The target was a primase C-terminal domain-containing protein from Bifidobacterium longum, possibly just one domain of it.

Target sequence: SWTRTKRAREVGVGRNCTLFDEARTLAYREVRRLPDRTPASSALLREYVRRTCHEINASFPDPLPVREVNDTAKSIHKWITTRSR

The site ran along a charged helix, through the following loop and onto the next helix. A 94-residue minibinder faced it mainly with β-strands.

Starting binder sequence: MDELEKKALEYAKKVLKKIGLPDAKIKLKKRKELEPGTAFVFDMDTPETSGIIIVQVAKNKKTGELKVIRLGAFQFNKNDLNSVFQEFDAEKIQ

This is the structural model for those sequences.
Amino acid sequence: SWTRTKRAREVGVGRNCTLFDEARTLAYREVRRLPDRTPASSALLREYVRRTCHEINASFPDPLPVREVNDTAKSIHKWITTRSR
Amino acid sequence: MDELEKKALEYAKKVLKKIGLPDAKIKLKKRKELEPGTAFVFDMDTPETSGIIIVQVAKNKKTGELKVIRLGAFQFNKNDLNSVFQEFDAEKIQ
């Protein structure tokens, strides 16, 4: 029923989706401030994303495990730095 | 500065000692009510290291006692460009 579908969507939209969307938006803005794509600038972006994800996770009532936060940060960094230009 | 923030700062300083940065300057970046209690994020920056310290302080509604229930730190090393996030046991940290 539509009620069961709405509950499933609410469960799927939880903290992981919020973390990904918020951190990705901030990271995308930050990438525009970095110089050319170098190993050093990529590492700085990677760490900005990791820091940002942990800051956002600190605001959740039931924070995600550290490993999940780090995995989400890795996914965001990969998304930004891969062939979407 | 209220009693919750004073408690959070006390523990943030314990974390600084634990990670080898006892003299680092820290500044409150974010404060949010986060049941059970209040979550605090402190910024940390030194010539070699930047990061945040996360403290959540709960207050016992019956006794008024304050307890740190979440304690962590993110550190970024500016020289080797590596980082780590660590959680600490608030009852064991000195």

All structures and binding outcomes here were predicted by computer, not measured. Each trial edited the parent sequence, meaning the best binder so far.

## Trial 1: Lys32 and Ile52

Leucine went in place of Lys32, which hydrogen-bonded to the backbone of target Ser59, and arginine in place of Ile52, which rested against target Arg51 and Glu55. The variant scored far below the parent sequence. No reliable complex emerged. Repulsion from Arg51 or the lost hydrogen bond could have been responsible.

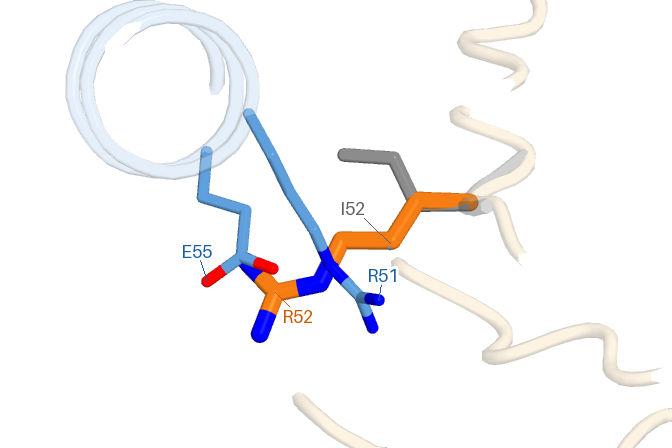
Arginine (orange) in place of Ile52 (gray), overlaid on the parent pose, with target Arg51 and Glu55 (blue). Dashes in these pictures mark polar contacts in a single prediction; the text goes by what most predictions agree on, which may be fewer bonds.

## Trial 2: Lys30 and Phe74

Binder Lys30 hydrogen-bonded to target Ser59, while Phe74 lay against target Arg50 and Arg51. Valine in place of Lys30 and serine in place of Phe74 were predicted to impair binding severely. The binder could not be placed with confidence. Serine may have been too small to cover the arginines, though the edits were not separated.

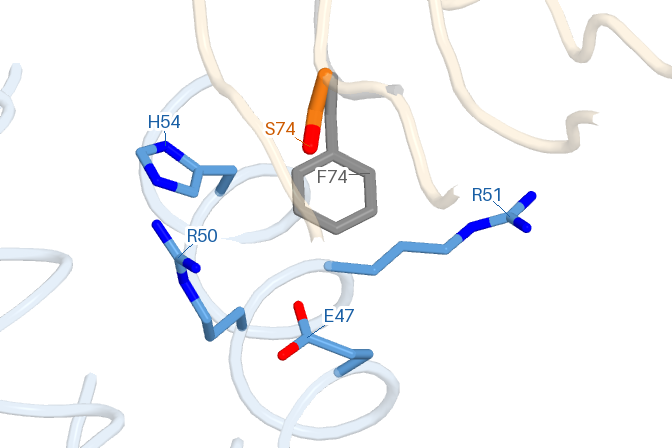
Serine in place of Phe74, overlaid on the parent pose, with target Glu47, Arg50, Arg51 and His54.

## Trial 3: Ser83 and Glu87

This trial put leucine in place of Ser83, a hydrogen-bond partner of target Arg50, and methionine in place of Glu87, which touched target Val66. The pair was predicted to be highly damaging. The pose was uncertain, perhaps partly because leucine added bulk and could not keep serine's hydrogen bond.

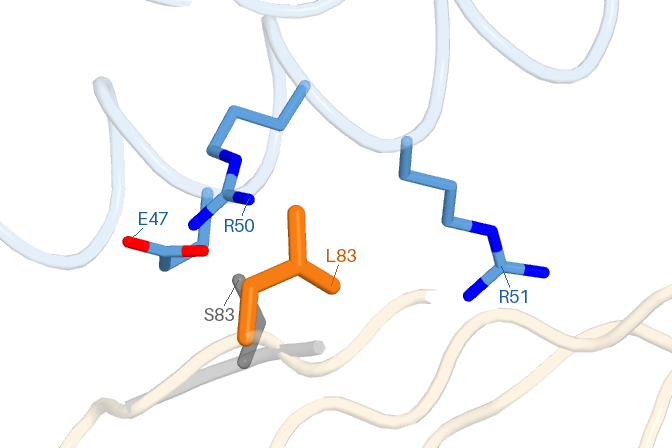
Leucine in place of Ser83, overlaid on the parent pose, with target Glu47, Arg50 and Arg51.

## Trial 4: Glu35 and Ala39

Serines went in place of Glu35 and Ala39, which grazed target Pro61 and Ala58, respectively. The variant scored above the parent sequence, and both edits were kept. Ser35 still only brushed Pro61, but Ser39 hydrogen-bonded to the backbone of Ala58, making its hydroxyl the likelier source of the gain.

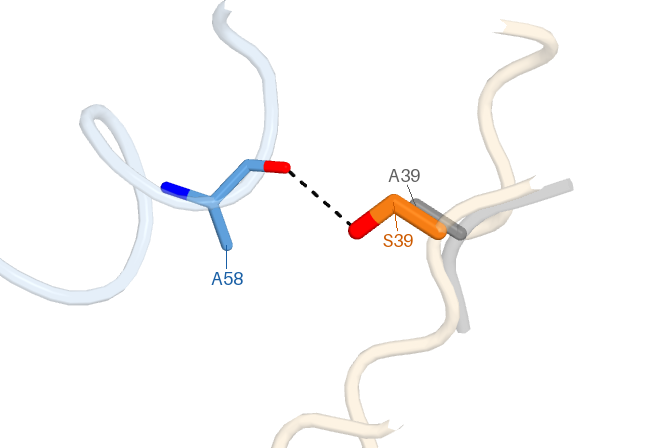
Serine in place of Ala39, with target Ala58.

## Trial 5: Ala58 and Ser83

The binder's own Ala58 had no lasting target contact, while Ser83 now hydrogen-bonded to target Glu47 and Arg50. Glutamate in place of Ala58 and alanine in place of Ser83 were predicted to impair binding. Glu58 gained no partner and Ala83 scarcely reached Arg50, suggesting that the missing hydroxyl mattered.

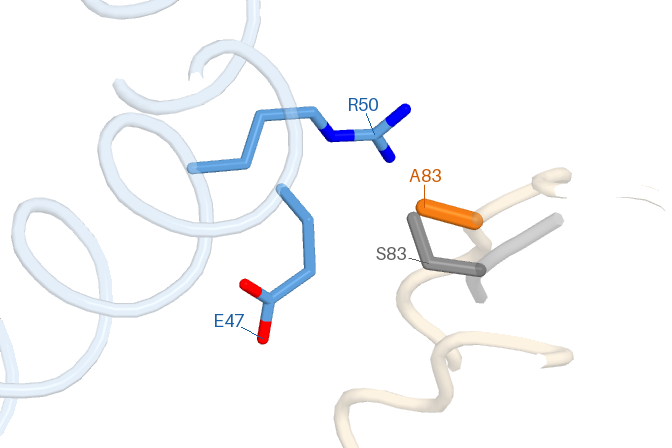
Alanine in place of Ser83, with target Glu47 and Arg50.

## Trial 6: Ser39 and Phe74

Methionine was tried in place of Ser39, which bonded to the backbone of target Ala58, with leucine in place of Phe74, which covered target Arg50 and Arg51. The result scored far below the parent sequence and gave no dependable pose. Crowding at position 39 or loss of the flat aromatic face could explain this.

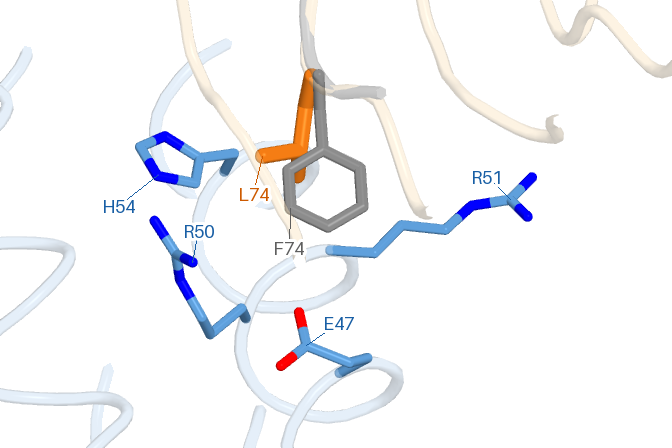
Leucine in place of Phe74, overlaid on the parent pose, with target Glu47, Arg50, Arg51 and His54.

## Trial 7: Leu34 and Leu81

Leu34, in a binder loop, leaned on target Phe60 and Pro61, and the backbone of Leu81 hydrogen-bonded to target Arg46. Phenylalanine in place of Leu34 and aspartate in place of Leu81 were predicted to be severely damaging. The new contacts were unresolved. The ring may have fitted poorly, or aspartate, a weak strand former, may have unsettled its strand.

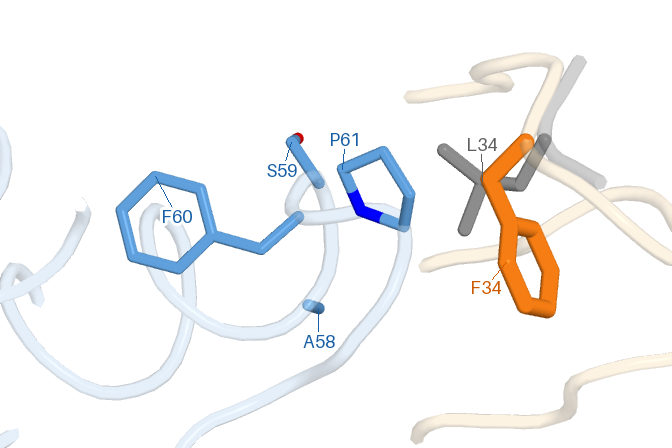
Phenylalanine in place of Leu34, overlaid on the parent pose, with target Ala58 through Pro61.

## Trial 8: Leu81 and Glu87

Arginine went in place of Leu81, whose backbone bonded to target Arg46, and asparagine in place of Glu87, which contacted target Val66. The edits were predicted to be tolerated, without gain, and were not kept. Arg81 retained the backbone bond and lay against target Ala40 and Ala43, while binder Phe74 reached target Glu47. However, Asn87 only skimmed Val66 and binder Ser83 lost its bond to Glu47, so gains and losses may have cancelled.

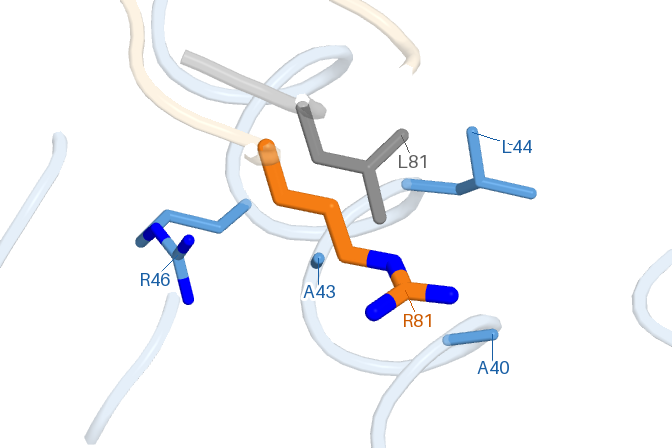
Arginine in place of Leu81, with target Ala40, Ala43, Leu44 and Arg46.

## Trial 9: Lys32 and Phe74

Leucine in place of Lys32, which touched target Ser59, was combined with histidine in place of Phe74, which lay over target Arg50 and Arg51. This scored far below the parent sequence, with no trustworthy pose. A smaller, more polar ring may have covered the arginines poorly, but Leu32, shared with trial 1, was also suspect.

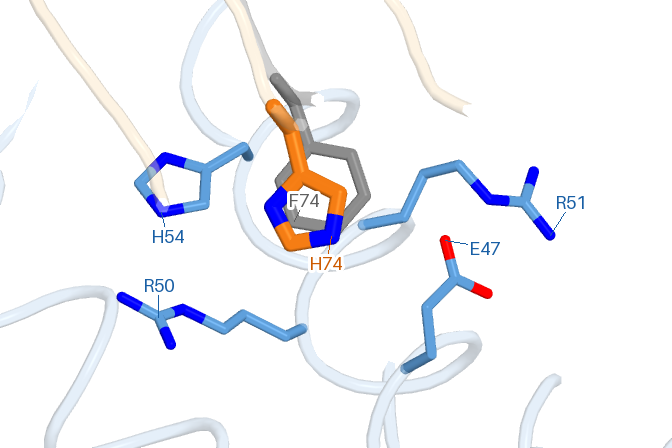
Histidine in place of Phe74, with target Glu47, Arg50, Arg51 and His54.

## Trial 10: Glu87

The sole edit was glycine in place of Glu87, a strand residue resting on target Val66. It was predicted to impair binding greatly, and the binder's placement became uncertain. Since asparagine had been tolerated with little Val66 contact, glycine's flexibility probably did more harm, by loosening the strand, than the missing contact did.

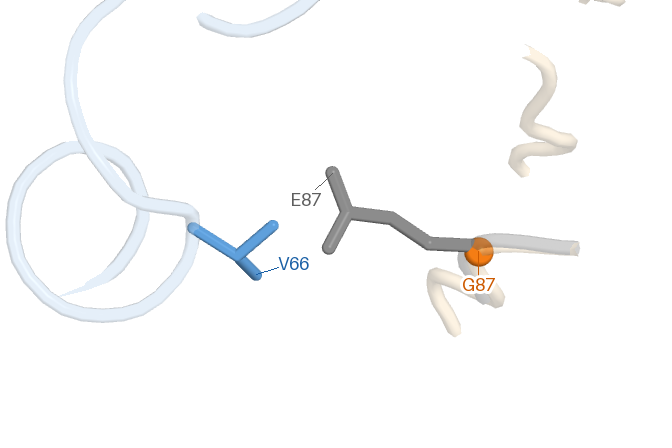
Glycine in place of Glu87, overlaid on the parent pose, with target Val66.

## Trial 11: Gln56

Arginine went in place of Gln56, a strand residue without a consistent target contact. The variant scored far above the parent sequence and replaced it. Arg56 hydrogen-bonded to the backbone of target Ala58, Phe60 and Pro61 and lay against Pro63, although binder Leu34 lost contact with Phe60. Arginine's reach and hydrogen-bond donors probably suited the carbonyls exposed where the target helix ended.

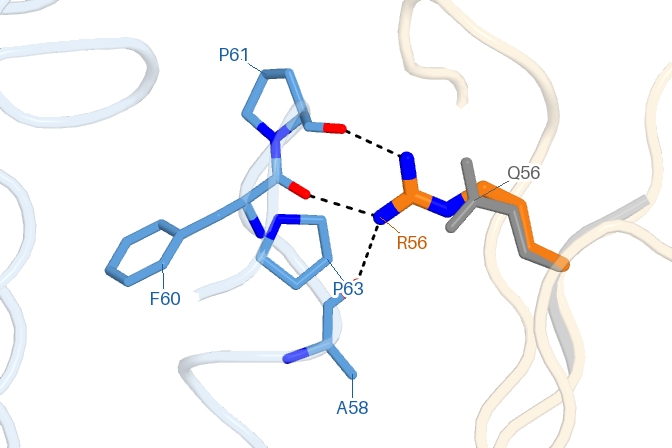
Arginine in place of Gln56, with target Ala58, Phe60, Pro61 and Pro63.

## Trial 12: Tyr11 and Phe76

Tyr11, in the binder's helix, had no regular target partner, whereas Phe76 touched target Leu44 and Glu47. Isoleucine in place of Tyr11 and methionine in place of Phe76 were predicted to be advantageous, and both were carried forward. Met76 stayed against Glu47, and binder Leu81 took up the Leu44 contact. Flexible methionine may have eased local packing, though Ile11 could have contributed indirectly.

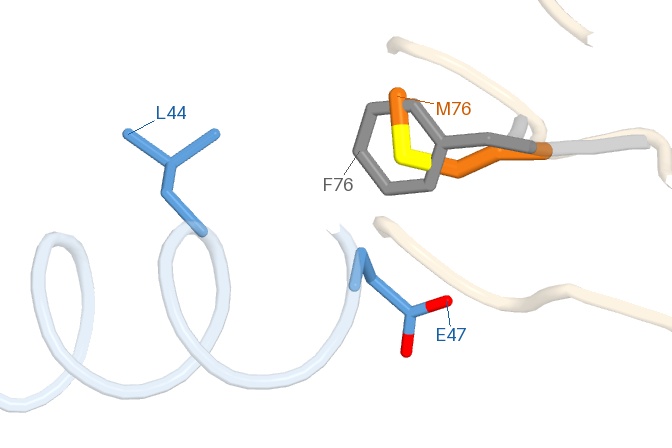
Methionine in place of Phe76, with target Leu44 and Glu47.

## Trial 13: Leu81 and Glu87

Binder Leu81 now touched target Ala43 and Leu44 and kept its backbone bond to Arg46, while Glu87 met target Val66. With tryptophan in place of Leu81 and proline in place of Glu87, the design scored far below the parent sequence. No convincing complex was modelled. Proline, lacking an amide hydrogen, may have disrupted the strand, and tryptophan may have been too bulky.

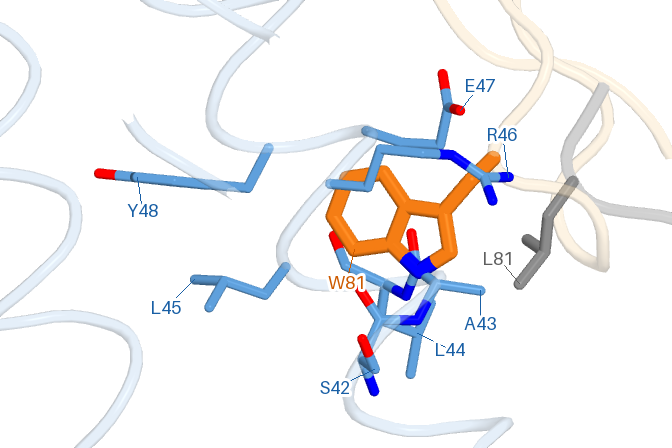
Tryptophan in place of Leu81, overlaid on the parent pose, with target Ser42 through Tyr48.

## Trial 14: Ser39 and Ile52

Glycine went in place of Ser39, which bonded to the backbone of target Ala58, and valine in place of Ile52, which sat against target Arg51 and Glu55. Together they were predicted to impair binding. Val52 kept both partners, but Gly39 had none, and binder Asp43 lost its salt bridge to Arg51. Either polar loss could have accounted for the decline.

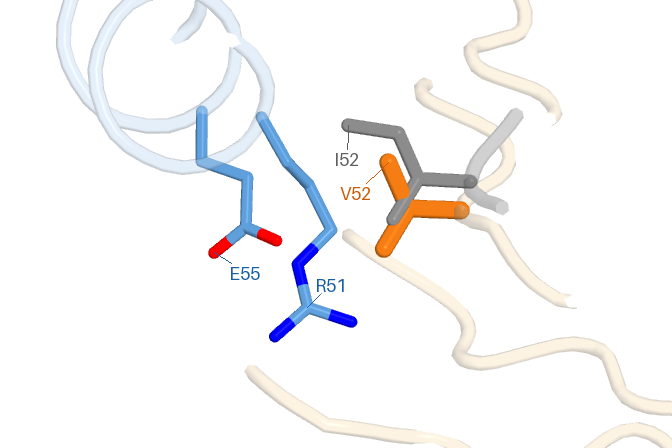
Valine in place of Ile52, with target Arg51 and Glu55.

## Trial 15: Val41 and Met76

Binder Val41 lightly brushed target Glu55 and Ala58, and Met76 contacted target Glu47. Isoleucine in place of Val41 with valine in place of Met76 scored about level with the parent sequence, which was retained. Ile41 met both neighbours more fully and Val76 still touched Glu47. The added packing brought no evident net benefit.

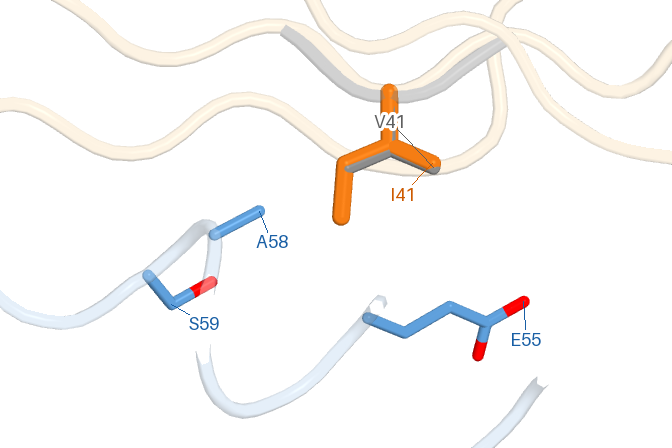
Isoleucine in place of Val41, with target Glu55, Ala58 and Ser59.

## Trial 16: Asp43 and Ile93

Binder Asp43 formed a salt bridge with target Arg51, close to the like charge of target Glu55, while loop residue Ile93 had no persistent contact. Isoleucine in place of Asp43 and proline in place of Ile93 were predicted to be very damaging. The pose was unreliable. Losing the salt bridge seemed the likelier cause, although proline could not be excluded.

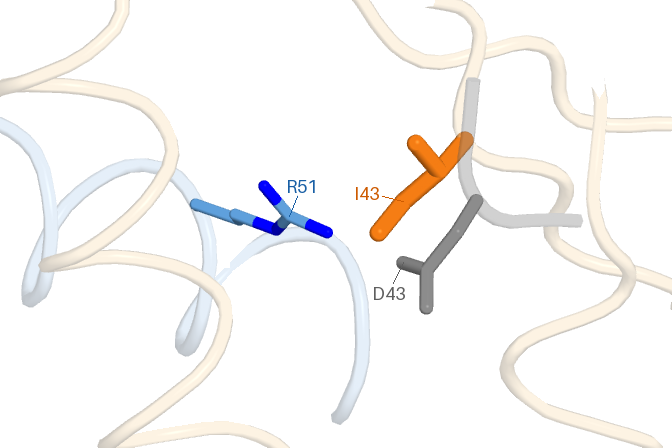
Isoleucine in place of Asp43, overlaid on the parent pose, with target Arg51.

## The resulting design

The best design came from trial 12 and scored far above the start. It carried isoleucine in place of Tyr11, serines in place of Glu35 and Ala39, arginine in place of Gln56 and methionine in place of Phe76.

Final binder sequence: MDELEKKALEIAKKVLKKIGLPDAKIKLKKRKELSPGTSFVFDMDTPETSGIIIVRVAKNKKTGELKVIRLGAFQMNKNDLNSVFQEFDAEKIQ

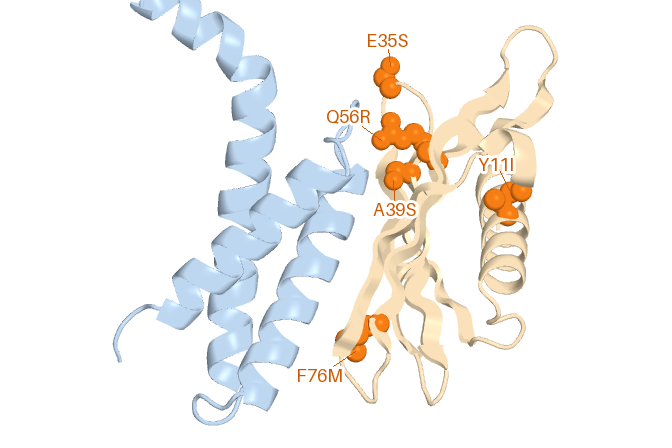
The final complex, with the target pale blue, the binder pale orange and side chains changed from the start as orange spheres.

The predictions most clearly favored arginine at binder position 56, bonding to the backbone of the target loop. Paired edits pointed, less firmly, to small hydroxyl side chains at 39 and 83, an acid at 43 opposite target Arg51, and phenylalanine at 74 over target Arg50 and Arg51. Binder Leu34, Ile52, Met76 and Leu81 supplied nonpolar packing, with valine at 76 and arginine at 81 tolerated in combinations. Binder Lys30 and Lys32 bonded to target Ser59, while the contacts of binder Lys29, Ile54, Arg70 and Phe85 went untested.

The clearest edit to avoid was glycine at 87. With less certainty about individual causes, the predictions also disfavored proline in that strand, smaller replacements for Phe74, arginine at 52, leucine at 32, large rings at 34 or 81, and removal of the polar groups at 39, 43 and 83.